# Fitting a nanobody to the strands of a CsgH-like protein

How does a binder grip a surface made mostly of β-strands, where aromatic and aliphatic groups lie among amides and acids? Covering the greasy parts is generally favorable, but polar groups stripped of water need new partners. That was the problem posed by our target, a CsgH-like domain-containing protein from Burkholderia.

The target sequence: MVGIHDLNAYFDIAASAGGVNIVPHVQAAAPVDVSYSLRITKTGGAGSASLTRSGESRLAGGEDRPLATMRLSVDSGDICKATLVLHVNGEHAEYSVDCNPQRASN

The starting nanobody: EVQLVESGGGLVQPGGSLRLSCAASGFTFSRYLMSWVRQAPGKGLEWIGRIAFFGSTYYNPSLQSLVTISRDNSKNTLYLQMNSLRAEDTATYYCARHKLYTTDLDYWGQGTTVTVSS

Predicted starting complex, target first:
């Protein structure tokens, strides 16, 4: 039975003109149906924003599946957080990352 | 302490094959995406590919036909198989770990040198 530890999730985060593209990916060792919720929050001097997307995806085994493409504008001082929650076969996991590529990485 | 130690480099003739190994310690190897990266003399870093904990791989398209990445989670070891090597594949090859949940790399080995020469 495919459980949450049989999944790998990550975010592909790339700068774009004046903003960021955020694409969560999921991979599974064997075919499985997953449900997901994705929340992007931004806070900064111009205020705050929240974007959400949810859905279901049928994964093939070994497939690297992009779940969604999210775009938002960010400035260098903004705090951007991407949170993905996956559910599979009664288990769940949460994945969170900083999504502002204009902040210096250290 | 996270450690990544590459081995298996050396001199190989053009057209030859070589398998590099990377021994990992100090973290739960099976939970991390891992990558191979190389740097030819005088050149910048070139990402080769990455592998998920269950073995799915994703490759730099320009290198895909030359390389195969695999891992053995029971031995905490990452592998790079290289075939049909050419002089331009001469480089230092690095094993690298991704930060959890990202494509960003946070720890690197010291590298192993591959020289392709007659």
């Amino acid at each position: 039975m495919v459980g949450i530890h049989d999944l790998n999730a990550y975010f592909d985060i790339a700068a774009s003109a004046g903003g960021v593209n955020i694409v969560p990916h999921v991979q599974a060792a064997a075919p499985v149906d997953v449900s997901y919720s994705l929340r992007i929050t931004k806070t900064g001097g111009a205020g705050s924003a929240s974007l959400t997307r949810s859905g279901e995806s049928r994964l093939a085994g070994g497939e690297d599946r992009p779940l969604a493409t999210m775009r938002l504008s960010v400035d260098s001082g903004d705090i951007c957080k991407a949170t993905l929650v996956l559910h599979v076969n009664g288990e769940h996991a949460e994945y969170s990352v900083d999504c502002n590529p204009q902040r210096a990485s250290n | 302490e996270v450690q990544l130690v590459e081995s298996g480099g050396g001199l190989v003739q053009p057209g030859g094959s070589l398998r590099l190994s990377c021994a990992a310690s100090g973290f739960t190897f099976s939970r991390y995406l891992m990558s191979w990266v190389r740097q030819a003399p005088g050149k910048g870093l070139e990402w080769i590919g990455r592998i998920a904990f269950f073995g799915s791989t994703y490759y730099n398209p320009s290198l895909q036909s030359l390389v195969t990445i695999s891992r053995d989670n029971s031995k905490n070891t990452l592998y790079l198989q290289m075939n049909s090597l050419r002089a331009e594949d001469t480089a230092t090859y690095y094993c690298a770990r991704h930060k959890l949940y990202t494509t960003d790399l946070d720890y690197w080995g010291q590298g192993t040198t591959v020289t392709v020469s007659s």

Every structure and binding outcome here came from computation, not measurement. Residues are numbered sequentially along each chain, without an antibody scheme. In each round, a script mutated one of the nanobody's binding loops, the CDRs, working from the best design so far, which I'll call the incumbent.

## Round 1: A52H

Let's begin in CDR2, where binder Ala52 became histidine. The starting design had no reliable placement on the target, so alanine's contacts were unknown. A52H left the predicted hold about as it was. The mutant could not be placed either, and we kept alanine.

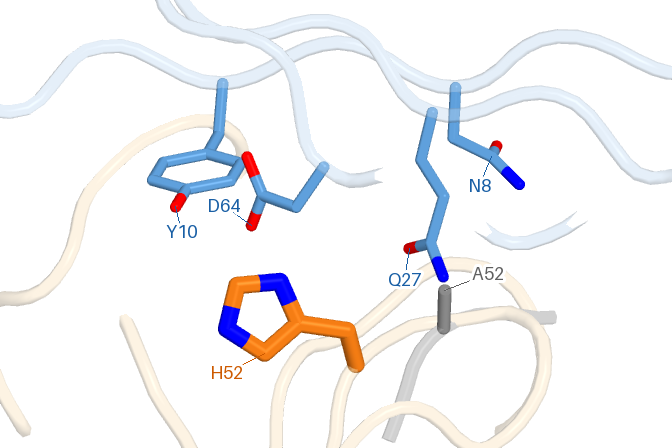
A52H, with the old side chain gray, the new one orange, and target Asn8, Tyr10, Gln27 and Asp64 blue. Only one of the repeated predictions is pictured each time, with dashes for its possible hydrogen bonds; the text counts only contacts that most of the models share.

## Round 2: L33S

In CDR1, binder Leu33, also without assignable contacts, became a small, polar serine. The model suggested that L33S left affinity lower than before. Lost hydrophobic surface may have mattered, but no dependable pose emerged to support that idea.

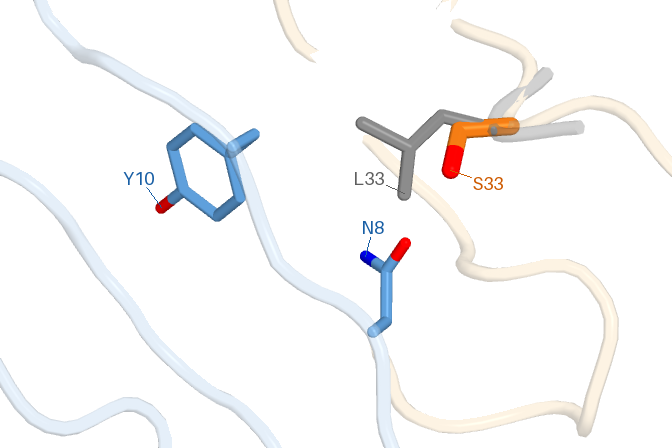
L33S beside target Asn8 and Tyr10.

## Round 3: L33K

The same leucine next became lysine, long and positively charged. The L33K mutant was expected to bind less avidly than the incumbent. Its placement was again uncertain, so contacts could not explain the result. Leucine stayed.

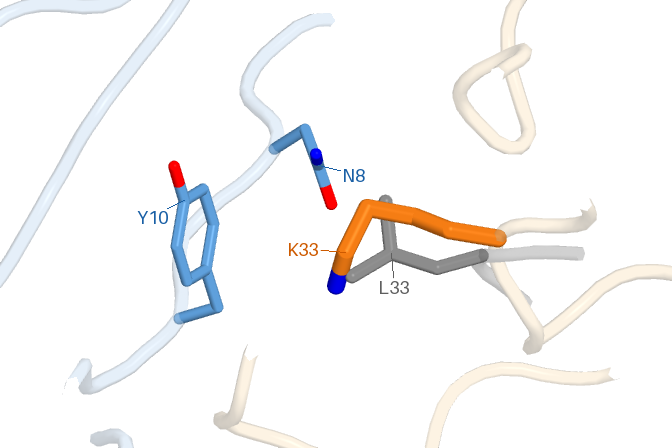
L33K with target Asn8 and Tyr10.

## Round 4: F53L

Back in CDR2, binder Phe53, its partners unknown, traded its ring for leucine's branched chain. As a result of F53L, a great deal of predicted affinity was gained. A credible pose appeared, with Leu53 resting against target Asn8 and Gln27 and its backbone hydrogen-bonded to Gln27. Perhaps the smaller side chain let the loop approach closely enough to make that bond. This became the incumbent.

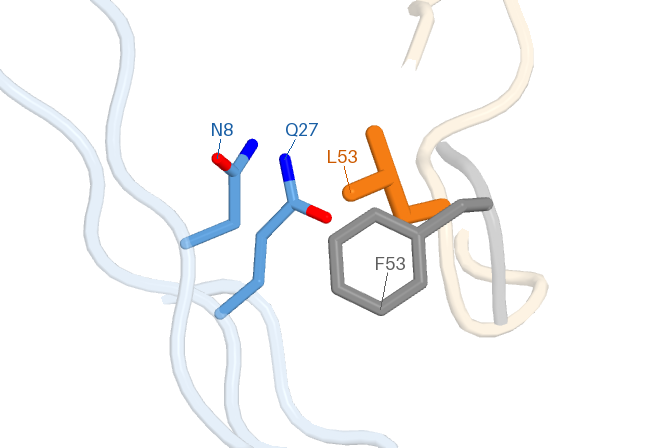
F53L in an overlay with target Asn8 and Gln27.

## Round 5: S56N

Binder Ser56 in CDR2, which hydrogen-bonded to the backbone of target Gly62, became asparagine. S56N left the modelled hold far looser than the incumbent's. The binder no longer had a well-defined pose. Asparagine can also hydrogen-bond, but its larger amide probably could not fit where serine's short hydroxyl did. We kept serine.

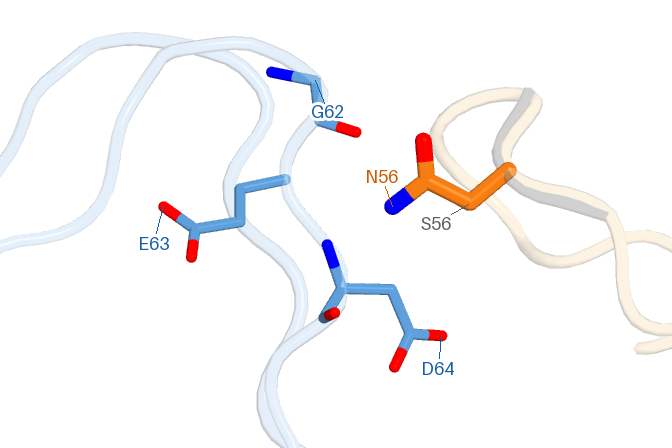
S56N in an overlay with target Gly62, Glu63 and Asp64.

## Round 6: Y58L

Binder Tyr58 in CDR2 lay against target His25 and Asp64 and hydrogen-bonded to the latter. The model suggested that Y58L left affinity roughly where it was. Yet leucine made no lasting target contact, and binder Leu53 lost its backbone bond to target Gln27. The contacts did not explain why these losses were tolerated. Tyrosine remained.

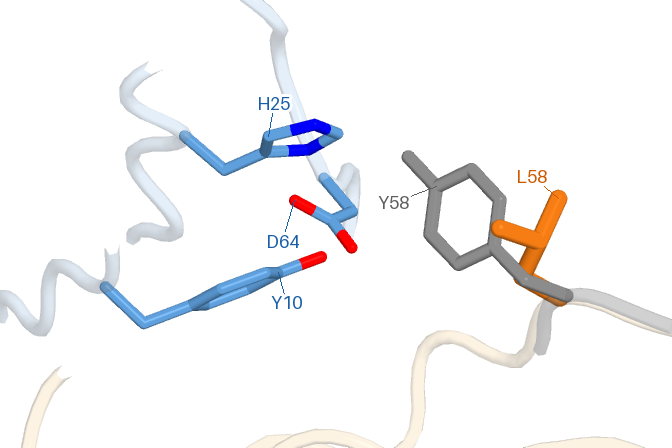
Y58L near target Tyr10, His25 and Asp64.

## Round 7: L33W

Binder Leu33, now seen resting on target Tyr10, became tryptophan. The L33W mutant was predicted to bind far less avidly than the incumbent. It had no trustworthy pose, possibly because the double ring crowded the interface. Together with serine and lysine, this suggested a preference for a medium-sized hydrophobe, and leucine stayed.

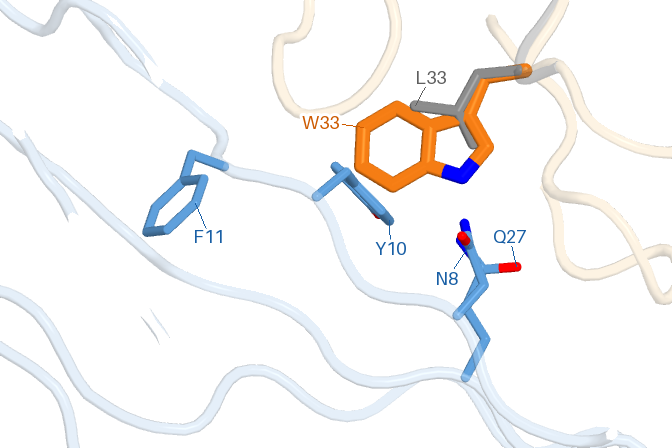
L33W in an overlay with target Asn8, Tyr10, Phe11 and Gln27.

## Round 8: A52V

Binder Ala52, which touched target Gln27, grew into valine. With A52V, computed affinity was gained. Valine kept that contact and also reached target Tyr10 and Asp64, so its two extra methyl groups probably filled spare room. Histidine had been larger too, but it was more polar and was tried before F53L. We carried Val52 forward alongside Leu53.

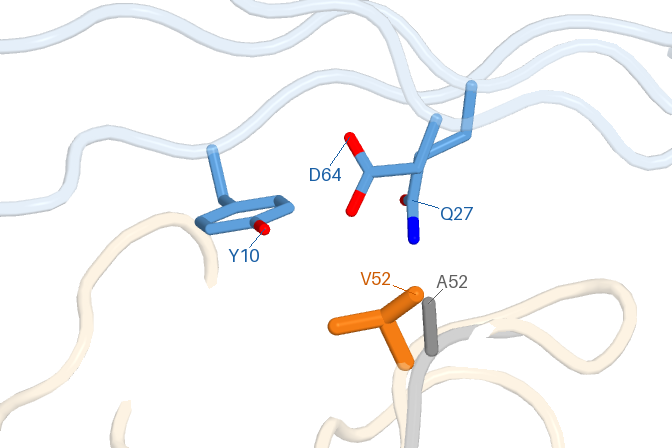
A52V among target Tyr10, Gln27 and Asp64.

## Round 9: T102M

Now to CDR3, where binder Thr102 only grazed target Tyr10, Phe11, Ile13 and Val97. T102M left the predicted grip essentially unchanged. Methionine settled against target Val97, as did binder Tyr101. The cost of ordering a flexible side chain may have offset the added packing. The incumbent kept threonine.

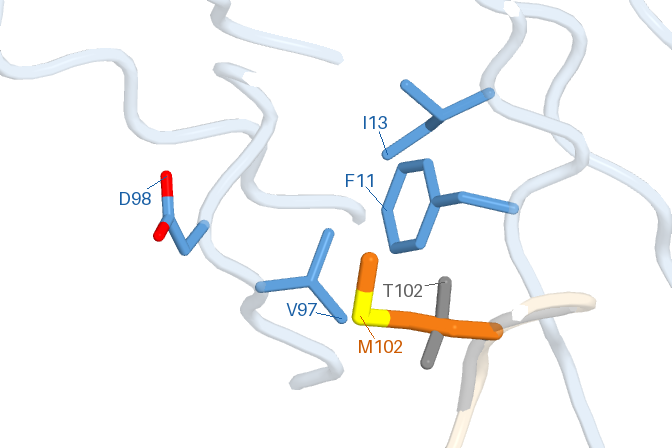
T102M with target Phe11, Ile13, Val97 and Asp98.

## Round 10: V52P

Binder Val52, nestled among target Tyr10, Gln27 and Asp64, became proline. The model suggested that V52P left affinity far lower than before. Proline touched only Gln27, and binder Ser56 lost its bond to the backbone of target Gly62. Proline restricts the backbone and lacks an amide hydrogen, so it plausibly reshaped CDR2. Valine was retained.

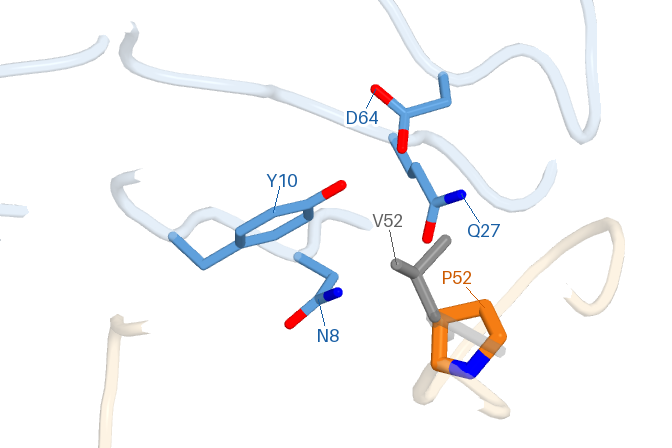
V52P beside target Asn8, Tyr10, Gln27 and Asp64.

## Round 11: T103L

Binder Thr103 in CDR3 leaned on target Tyr10 and Asp12, shared a backbone-to-backbone hydrogen bond with Phe11, and bonded to the backbone of Ile13. The T103L mutant was expected to bind more avidly than the incumbent.

Leucine kept both packing partners but neither hydrogen bond, while binder Leu53 regained packing against target Gln27, which had lapsed. Hydrogen bonds must compete with water, so a larger nonpolar surface against Tyr10 may have been worth more. Leu103 joined the incumbent.

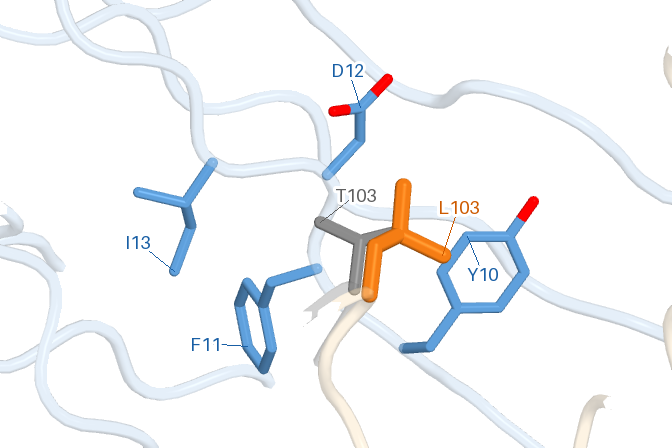
T103L along target Tyr10, Phe11, Asp12 and Ile13.

## Round 12: F54I

Binder Phe54 in CDR2, which spread across target Asp6, Gln27, Ala28 and Ala29, became isoleucine. As a result of F54I, much predicted affinity was lost. Isoleucine kept Gln27 and Ala28 but exchanged the others for target Gly62, Glu63 and Asp64, and binder Ser56 lost its bond to Gly62. The branched chain may have intruded where serine needed to sit, so new neighbors were no compensation. Phenylalanine stayed.

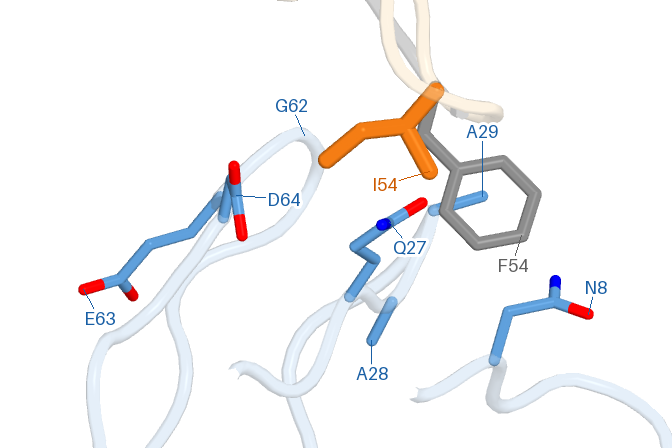
F54I with target Gln27, Ala28, Ala29, Gly62, Glu63 and Asp64.

## Round 13: F54G

Glycine at binder position 54 removed the side chain that reached from target Asp6 to Ala29. F54G left the computed hold far looser than the incumbent's. No convincing pose remained, probably reflecting both lost packing and a floppier loop, and the mutation was dropped.

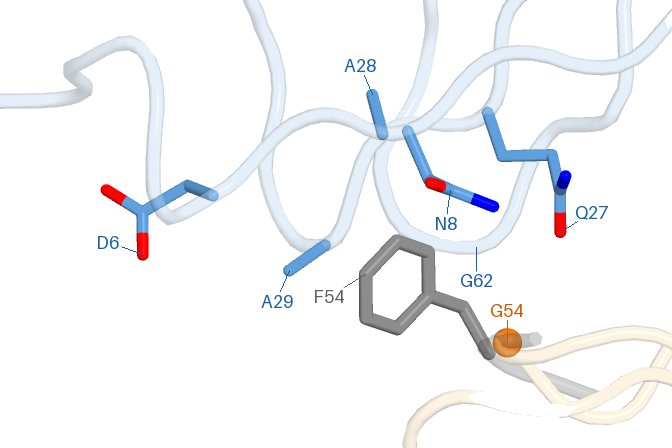
F54G in an overlay with target Asp6, Gln27, Ala28 and Ala29.

## Round 14: L103Y

Binder Leu103, lying against target Tyr10 and Asp12, became tyrosine. The model suggested that L103Y left affinity much lower than before. The mutant could not be placed with confidence. Since threonine and leucine had both fitted, I'd infer that the rigid ring was too long. We kept leucine.

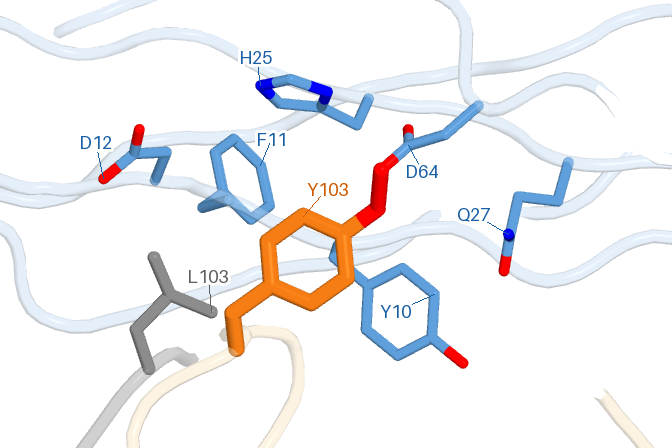
L103Y near target Tyr10, Phe11, Asp12 and His25.

## Round 15: F54L

Binder Phe54, still covering target Asp6 and Gln27 through Ala29, became leucine. The F54L mutant was predicted to bind much less avidly than the incumbent. Leucine touched Gln27 and Ala28 and made a backbone hydrogen bond to Gln27, but missed Asp6 and Ala29, while binder Leu53 lost its packing on Gln27. Hydrophobicity apparently could not replace the ring's reach, so the incumbent stood.

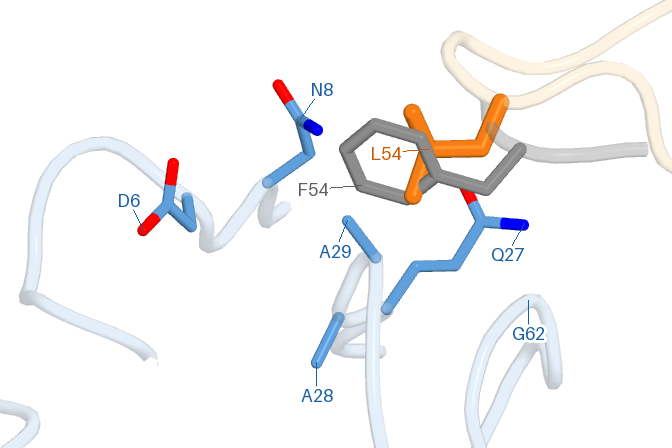
F54L beside target Asp6, Gln27, Ala28 and Ala29.

## Round 16: T102I

Binder Thr102, by now resting on target Val97, became isoleucine. With T102I, modelled affinity was neither appreciably gained nor lost. Isoleucine contacted target Ile13 as well as Val97. As with methionine, extra nonpolar contact here seemed to add little, and threonine remained.

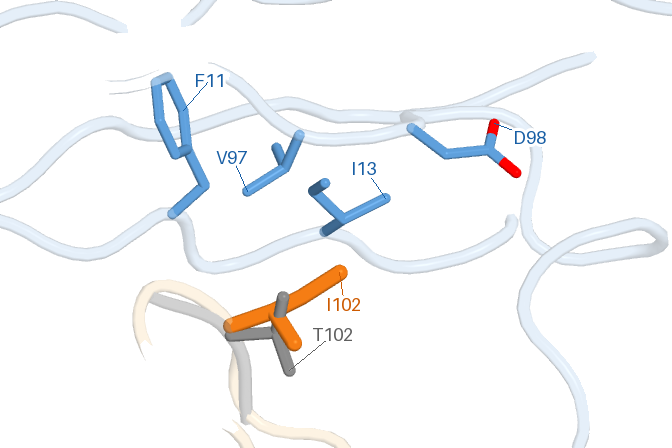
T102I with target Phe11, Ile13, Val97 and Asp98.

## Round 17: F54T

Small, polar threonine replaced binder Phe54, whose partners were target Asp6, Gln27, Ala28 and Ao29's patch of surface. F54T left the predicted hold far looser than the incumbent's. The pose became uncertain, presumably because threonine, like the other replacements, could not span that patch. Phenylalanine was kept.

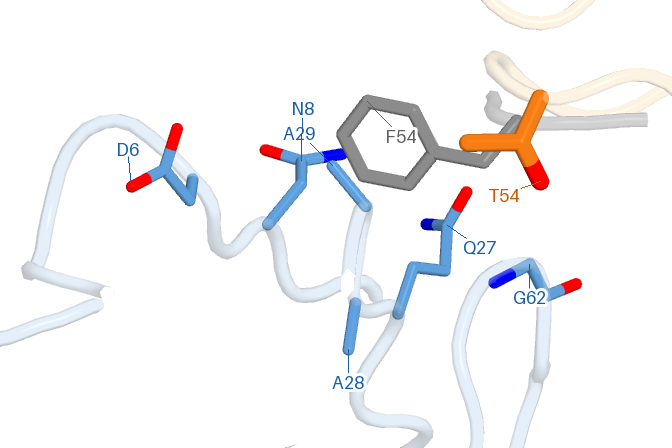
F54T in an overlay with target Asp6, Gln27, Ala28 and Ala29.

## A52V, F53L and T103L together

The best design overall emerged in round 11 and carried these three mutations. It was predicted to bind far better than the start, with a confidently modelled interface.

Its sequence: EVQLVESGGGLVQPGGSLRLSCAASGFTFSRYLMSWVRQAPGKGLEWIGRIVLFGSTYYNPSLQSLVTISRDNSKNTLYLQMNSLRAEDTATYYCARHKLYTLDLDYWGQGTTVTVSS

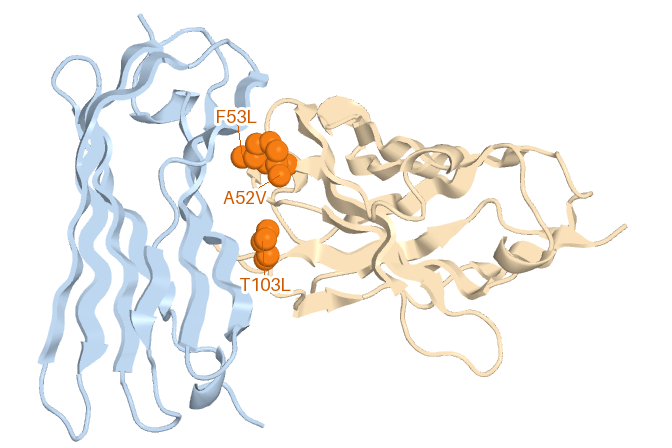
The whole final complex, with the target pale blue, the binder pale orange, and the side chains from A52V, F53L and T103L as orange spheres.

So what did this target want? The predictions favored compact aliphatic side chains around target Tyr10, supplied by binder Leu33, Val52 and Leu103. Around target Gln27, they favored leucine at binder position 53 but a broad aromatic ring at 54. Notice that the same phenylalanine-to-leucine swap had opposite effects at these adjacent positions.

Hydrogen bonds completed the modelled interface, joining binder Ser56 to the target backbone at Gly62, the binder backbone at Leu53 to target Gln27, and the backbones of binder Tyr101 and target Phe11. Binder positions 58 and 102 tolerated the replacements tried, without benefit.

The predictions argued against proline at binder position 52, smaller residues at 54, asparagine at 56, bulky aromatics at 33 or 103, and polar residues at 33. They favored hydrophobic side chains sized to each position, with a short serine kept against the target's backbone.